# A minibinder against Algoriphagus 6-phosphogluconolactonase

The starting design is a 65-residue minibinder that lays a strand, a helix and a loop against 6-phosphogluconolactonase from Algoriphagus. All structures and binding outcomes here are computed, and none has been measured.

Target sequence: MKIHSFASADAVAHEAALYIAQAARKAIFDHGRFTFAISGGRTPWEMLKFLSKEKLAWEKIFIFQVDERIAPDGHPDRNLTQFFKTMEGSGLMTRVNVFPMPVTQENLEEACMEYSETIAQVKGEAPFDLIHLGMGADGHTASLVPNDPICEVKDKDIAITTNLYQGRLRMSVTYPFIAKAKEIMWVITGDEKREMYHRFLDGDETIPAGKISKDNAVVFTDL

Starting design: MKIELLADFIKKDDPLTRAELYRVTDDDGNSFYIAVNKVRMPDGKYKVRAYRFHPVLLPHLLKER

Modelled complex:
């Protein structure tokens, strides 16, 4: 697993954005599109801001969410709210293809299946190109939260958490979905994550992040 | 450039959001799709969000009527 270490979270965000841009150019050259899933967080939003300044064939870029808080549209808790806020003024929202998680539908199980089907239709026969993952200080990634039954889902690509996490249920990609991606890009920043980052590097499968394969992974960190 | 309104509705499961769905066809005959969501905020103002969506999403977005 290749590790890129930098002096600051800002440098991590910038270099991760350049990595995504190069992955996009390669995927578009290879099979005409780039399928990308993004997590939320302070560093990921700065990363997205850097990415928005890159010269890309944005109409061939397809952005999905890794996870989403189940909350109304426009609510500040929503990852989608921060995504639009970060992208406002870029001129890209009418160019890039965005796929919001349908967390406002009454039937959330049906919503998960619809999102899975949408991903399958968009990627076609090619693998899903790139998943960006963060890691919490508790070792969670996506909304694969410690001790939540979502971590045991084996038969669905998209699922809902059973327990509240920071006051909300969440829709999330699952281990089966992550396992099928062509590449995983970890962005892990902040001194508060140093202990958990070492456990992650050691392959500690007692934390959710530790169960993900490192064979097709890259890490961007300030730790 | 041709702009067609495909749907205009208040979301049944999120009634603070009005959605307008458009098909935009350029002069070369290429089409793309735009969603415009108007979200009523607690202060009584609206936030307007426009984003391109892939046509595979159209049936799913229409279910929100």

The binder's fourth strand runs through the middle of the interface. Its Arg49 and Tyr51 rest against target Phe84, while its Arg52 lies along the target loop from Met93 to Val98. On one side, the binder's helix meets target Phe99, Glu114, Thr118 and Gln121. On the other, the binder loop holding Lys11, Asp13 and Asp14 faces an acidic patch around target Asp73 and Glu106.

## The strands and the neighbouring helix

Trial 1 puts threonine in place of Met41, a residue on the binder's third strand that only grazes target Gly74. Carrying this replacement, the binder is predicted to bind about as well as the starting design. The threonine makes no lasting contact, and there was probably little to lose here. The start remains the working design.

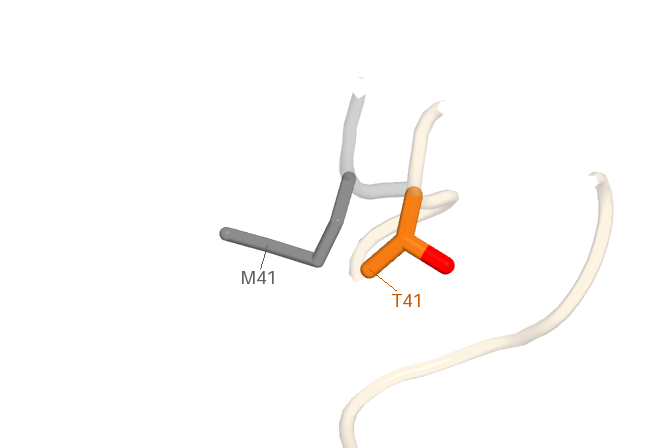
Threonine in place of binder Met41, with the old binder laid onto the new pose; close-ups show the old side chain gray, the new one orange and target residues blue, though none is near enough here. The close-ups each come from a single predicted structure, whose polar contacts are dashed; some don't hold up in repeat predictions, and the text doesn't count them.

Trial 2 combines asparagine in place of Lys11, methionine in place of Tyr51 and alanine in place of Arg52. The lysine forms a salt bridge with target Asp73, and the tyrosine sits against target Phe84 and Pro100. The arginine touches target Glu59 and Thr94 through Val96, hydrogen-bonds to Asn97, and pairs its backbone with those of Met93 and Val98. Put simply, these replacements are expected to make the binder stick far less tightly. No reliable bound arrangement emerges. Stripping the central strand of contacts is a plausible cause, but this trial cannot separate the three effects.

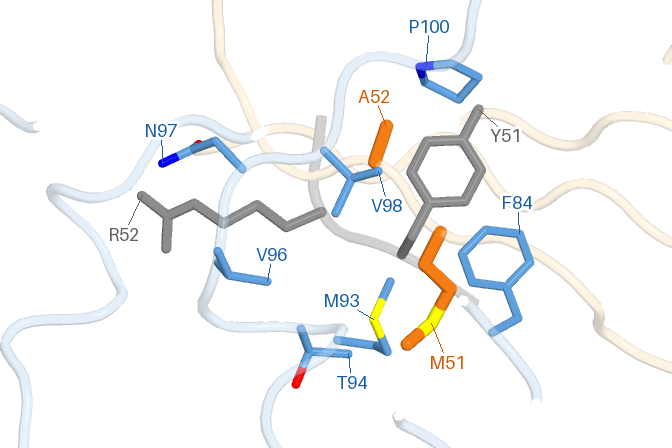
Alanine in place of binder Arg52 and methionine in place of Tyr51, overlaid on the earlier pose near target Phe84, Met93, Asn97 and Pro100.

Trial 3 has glutamine in place of Lys11, proline in place of Arg49 and asparagine in place of His54. The old residues meet target Asp73, Phe84 and Phe99, respectively. This variant is predicted to bind far less avidly than the working design, and its position on the target is uncertain. Proline lacks a backbone NH and may disrupt the strand, though losing the lysine's charge or the histidine's ring could also matter.

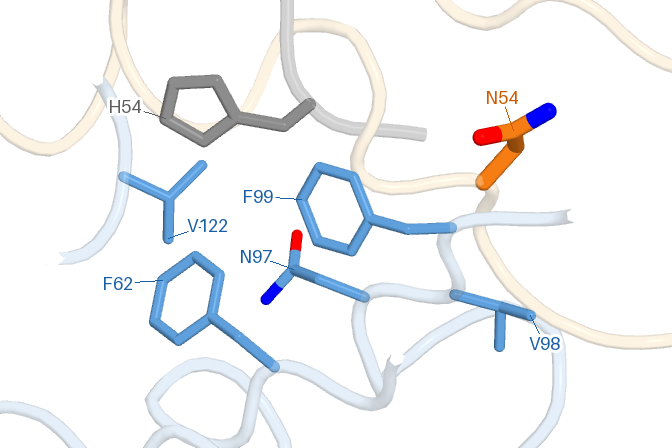
Asparagine in place of binder His54, overlaid on the earlier pose near target Phe62, Asn97, Phe99 and Val122.

Trial 4 puts tyrosine in place of Val56, which sits on the binder's helix against target Gln121. With this replacement, the binder's modelled hold on the target loosens greatly, and no dependable contacts can be assigned. A large ring may simply not fit where the compact valine meets the target's helix.

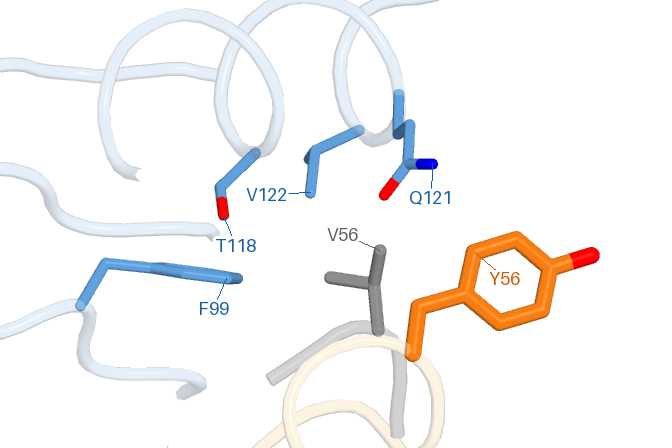
Tyrosine in place of binder Val56, overlaid on the earlier pose near target Phe99, Thr118, Gln121 and Val122.

## The fourth strand along the target's Met93 loop

Trial 5 puts tyrosine in place of Ala50, which scarcely reaches target Met93. Versus the working design, this variant is predicted to be much the stronger binder. The ring lies against target Met93 and Thr94, probably covering surface that alanine leaves exposed. Binder Tyr51 also gains contact with target Val98, and binder Lys63 a salt bridge with target Glu110, while binder His60 loses its hydrogen bond to target Glu114. This variant becomes the working design.

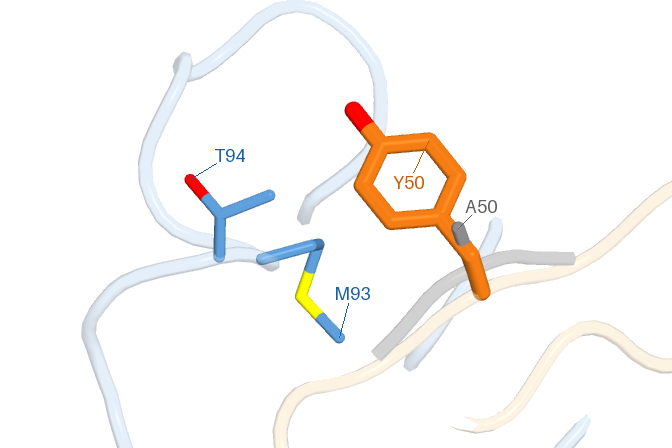
Tyrosine in place of binder Ala50, beside target Met93 and Thr94.

Trial 6 combines glutamine in place of Tyr51, arginine in place of His60 and aspartate in place of Glu64. The tyrosine contacts target Phe84, Val98 and Pro100, the histidine leans on target Glu114, and the glutamate brushes target Thr104 and Gln105. Carrying these replacements, the binder is predicted to bind far worse than the working design.

The binder shifts. Its glutamine meets target Phe84 and Met93, its new arginine reaches target Pro100 and Pro102, and its new aspartate has no steady partner. Its loop loses the salt bridge to target Asp73, the contact with Gln105 and the hydrogen bond to Glu106. A polar amide may suit the nonpolar patch poorly, but the arginine could also drive the shift.

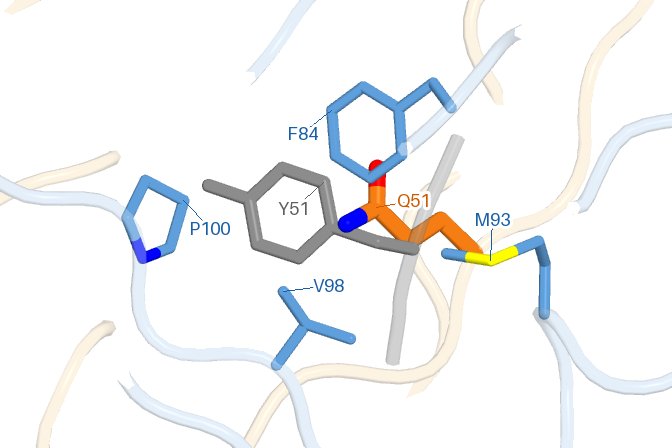
Glutamine in place of binder Tyr51, beside target Phe84, Met93, Val98 and Pro100.

Trial 7 puts methionine in place of Arg52, the binder residue that lies along the target loop and hydrogen-bonds to its Asn97. Put simply, methionine is expected to make the binder stick far less tightly. The model gives no trustworthy placement. Methionine is long and flexible but uncharged, and its side chain donates no hydrogen bonds, which suggests that nonpolar contact alone is insufficient here.

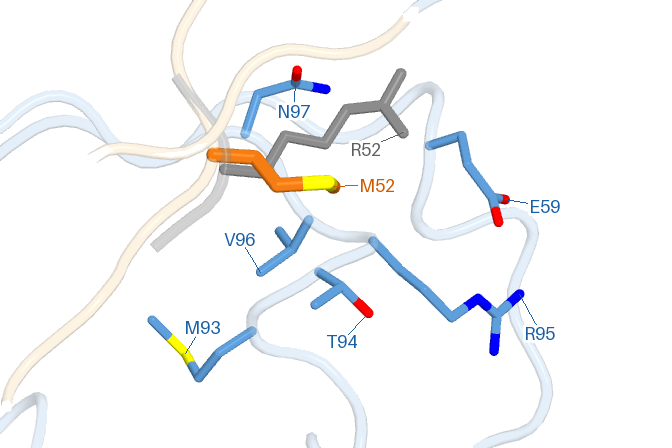
Methionine in place of binder Arg52, overlaid on the earlier pose near target Glu59 and Met93 through Asn97.

Trial 8 puts lysine in place of Arg52, keeping a positive charge at the position that touches target Glu59. The lysine variant is predicted to bind far less avidly than the working design. In the model, the lysine makes no sustained contact with the target. Charge alone therefore seems inadequate, perhaps because a small amine cannot reproduce arginine's flat guanidinium group and its spread of hydrogen-bond donors.

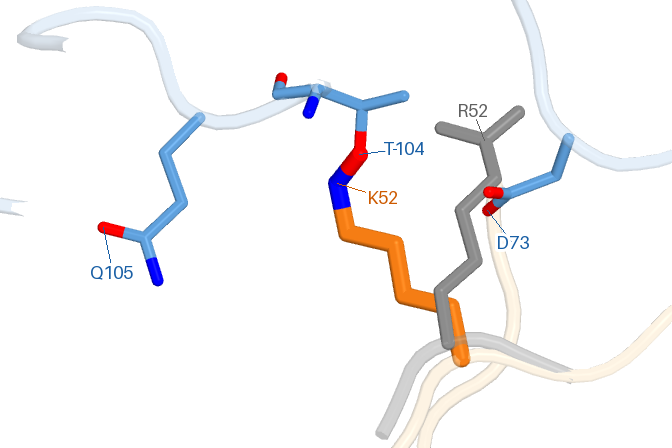
Lysine in place of binder Arg52, with the old binder laid onto the new pose and target Asp73, Thr104 and Gln105 drawn.

Trial 9 puts tryptophan in place of Arg52, against the same target loop. With tryptophan, the binder's computed hold loosens sharply, and no clear binding mode remains. The indole is flat and can donate a hydrogen bond, but it is neutral and probably too bulky and rigid to follow arginine's path.

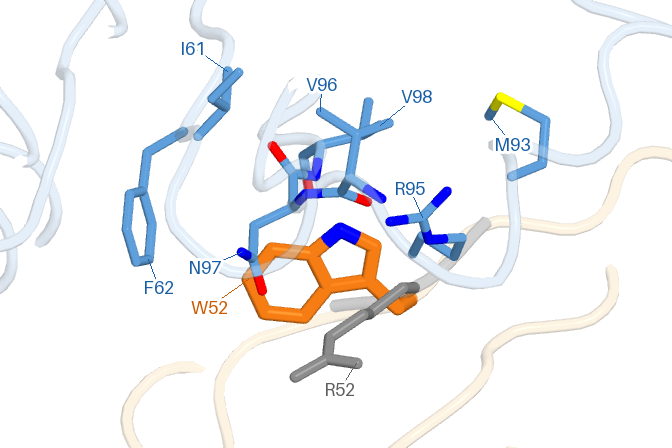
Tryptophan in place of binder Arg52, overlaid on the earlier pose near target Ile61, Phe62, Met93 and Arg95 through Val98.

Trial 10 has histidine in place of Asp14, valine in place of Tyr50 and asparagine in place of Arg52. The aspartate touches target Pro72 and Thr104 and hydrogen-bonds to the backbone of Asp73, while the other two line the target's Met93 loop. Versus the working design, this variant is expected to be a far weaker binder. Its contacts cannot be read with confidence. The single replacements of binder Arg52 suggest that losing the arginine could suffice, although the other changes may contribute.

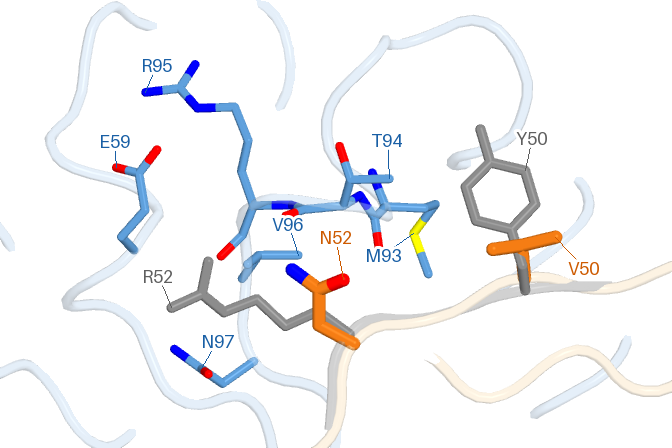
Asparagine in place of binder Arg52 and valine in place of Tyr50, overlaid on the earlier pose near target Glu59 and Met93 through Asn97.

Trial 11 puts valine in place of Tyr51, whose ring spans target Phe84, Val98 and Pro100. Carrying valine, the binder is predicted to bind far worse than the working design, and it settles into no convincing position. Valine is nonpolar but short, so this patch appears to need the reach and breadth of a ring.

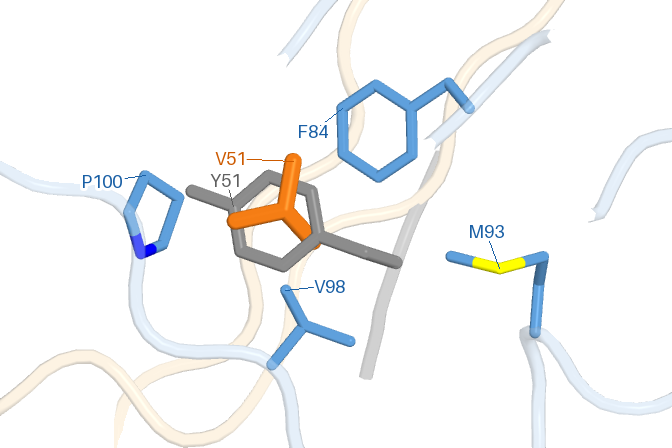
Valine in place of binder Tyr51, with target Phe84, Met93, Val98 and Pro100.

Trial 12 puts phenylalanine in place of Tyr50, removing the hydroxyl from the ring that covers target Met93 and Thr94. Put simply, the binder is expected to stick much as before. Phenylalanine keeps both contacts, which implies that the ring matters more than the hydroxyl. The working design retains tyrosine.

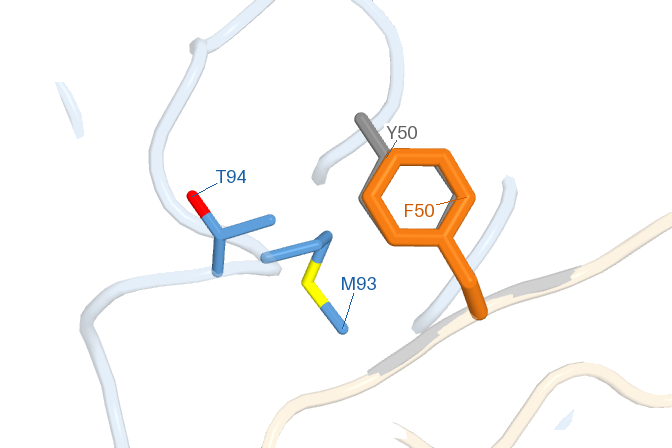
Phenylalanine in place of binder Tyr50, beside target Met93 and Thr94.

## The acidic flanks and the surface around target Phe84

Trial 13 combines asparagine in place of Asp13, glutamate in place of Asp14 and glutamate in place of Lys45. Binder Asp13 touches target Gln105 and Glu106, and binder Asp14 sits by target Pro72, Asp73 and Thr104, so each lies near another negative charge. The lysine has no regular target partner. This variant is predicted to bind more avidly than the working design, and all three replacements are carried forward.

The asparagine only skims the target. Binder Glu14 keeps the backbone hydrogen bond to target Asp73 and now rests against that residue, still close to its charge. Hydrogen bonds also form from binder Thr17 to target Asp73 and from binder His60 to target Glu114. Reduced repulsion near target Glu106 may help, but no replacement is tested alone here.

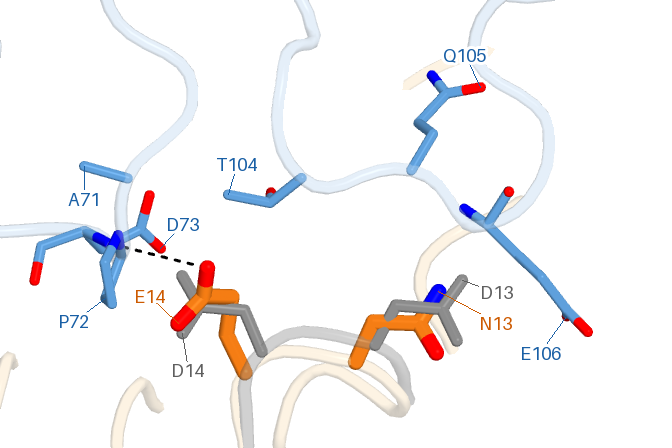
Glutamate in place of binder Asp14 and asparagine in place of Asp13, beside target Pro72, Asp73 and Thr104 through Glu106.

Trial 14 puts tyrosine in place of Arg49, which lies against target Phe84. With this replacement, the binder's predicted hold on the target tightens. The tyrosine keeps that contact and adds target Gly74, and a neutral ring plausibly suits this surface better than a flexible, charged chain. Elsewhere, binder Lys12 gains a salt bridge with target Glu106, binder Lys63 settles against target Glu114, and binder Glu64 hydrogen-bonds to target Thr104. Tyr49 joins the working design.

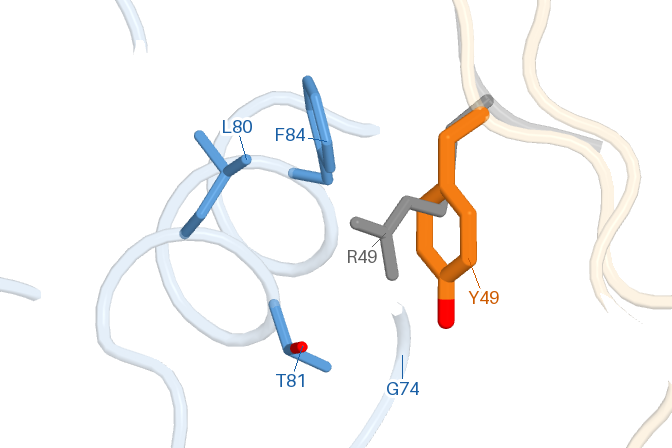
Tyrosine in place of binder Arg49, beside target Gly74, Leu80, Thr81 and Phe84.

Trial 15 has lysine in place of Arg52, asparagine in place of His54 and leucine in place of Lys63. The arginine lines the target's Met93 loop, the histidine touches target Phe99, and the old lysine forms salt bridges with target Glu110 and Glu114. Versus the working design, this variant is expected to be much the weaker binder, with no well-defined placement. Lysine at binder position 52 is already costly alone, so the effects of the other two remain unresolved.

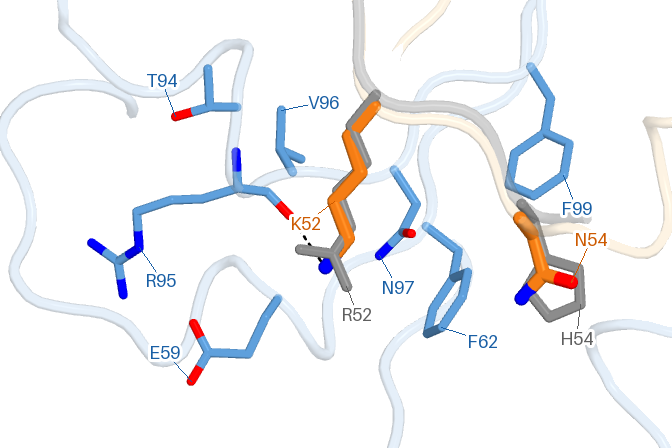
Lysine in place of binder Arg52 and asparagine in place of His54, overlaid on the earlier pose near target Glu59, Phe62, Asn97 and Phe99.

Trial 16 combines phenylalanine in place of Lys47, alanine in place of Tyr50 and arginine in place of Lys63. Binder Lys47 has no stable target contact, the tyrosine covers target Met93 and Thr94, and binder Lys63 pairs with target Glu110 and Glu114. Carrying these replacements, the binder is predicted to bind much like the working design, which stays as it is.

The phenylalanine meets target Gly74, Thr81 and Lys85, the alanine hardly reaches the target, and the arginine bridges only to target Glu114. Among other adjustments, binder Tyr49 trades its contact with target Gly74 for a hydrogen bond to Asp73, and binder Lys12 loses its salt bridge. Given the large predicted gain from Tyr50 earlier, the new ring may be compensating for the lost one.

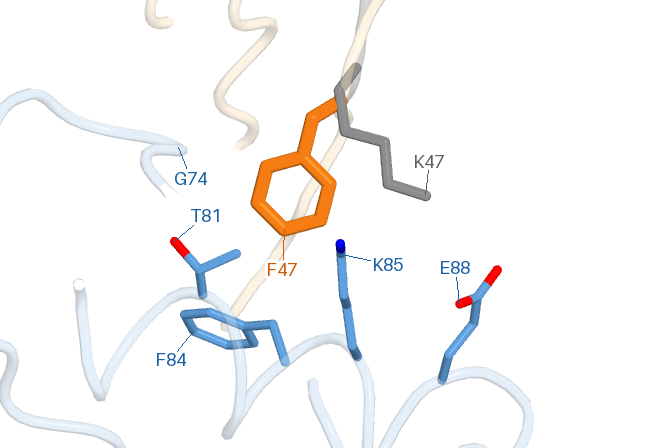
Phenylalanine in place of binder Lys47, beside target Gly74, Thr81, Phe84, Lys85 and Glu88.

Trial 17 puts aspartate in place of Glu14, which contacts target Pro72, Asp73 and Thr104. Put simply, the binder is expected to stick about as tightly as before. Aspartate keeps the backbone hydrogen bond to target Asp73 and still touches Pro72 and Thr104. Binder Thr17 loses its hydrogen bond to target Asp73, while binder Lys11 gains one to target Thr104. Side-chain length seems to matter little here, so the gain in trial 13 may owe more to its other replacements. The working design keeps glutamate.

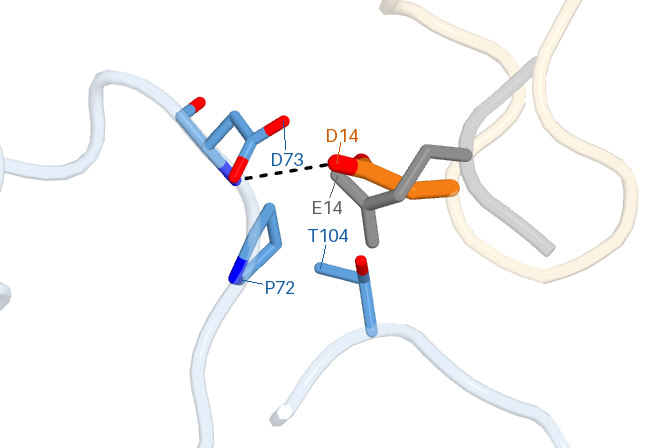
Aspartate in place of binder Glu14, beside target Pro72, Asp73 and Thr104.

## The whole interface

The best design overall is the one from trial 14. It has asparagine in place of Asp13, glutamate in place of both Asp14 and Lys45, and tyrosine in place of both Arg49 and Ala50. It is predicted to bind far better than the start, with a confidently modelled interface.

Final design: MKIELLADFIKKNEPLTRAELYRVTDDDGNSFYIAVNKVRMPDGEYKVYYYRFHPVLLPHLLKER

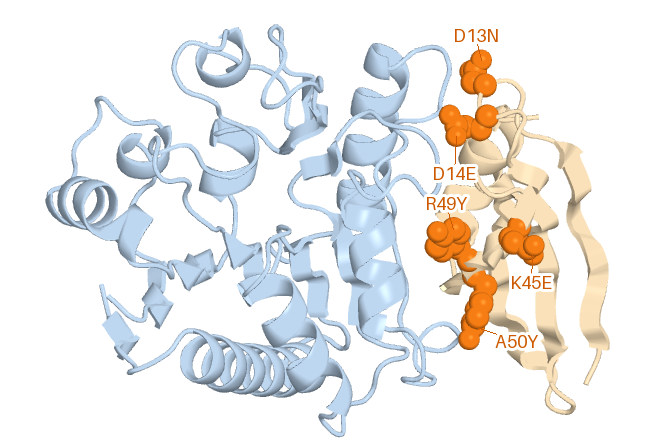
The final complex, with the target pale blue, the binder pale orange and the side chains that differ from the start as orange spheres.

The predictions favor a binder whose fourth strand presents aromatic rings at positions 49, 50 and 51, followed by arginine at 52. Tyrosines at 49 and 51 suit the surface around target Phe84. Tyrosine or phenylalanine at 50 covers target Met93 and Thr94, and removing that ring is tolerated only in a variant that also adds one at 47. Binder Arg52 appears the strictest requirement, since methionine, lysine and tryptophan each bring a large predicted loss.

At the edges, the favored designs keep a compact valine at binder position 56, His54 against target Phe99, and positive side chains at binder positions 11 and 63 facing the target's acids. They carry neutral asparagine at 13 and accept either acid at 14. The evidence for positions 11, 13, 54 and 63 is weaker, because they change only in combinations. Above all, the predictions argue against replacing Arg52, trading the ring at 51 for a small side chain, or putting a bulky ring at 56.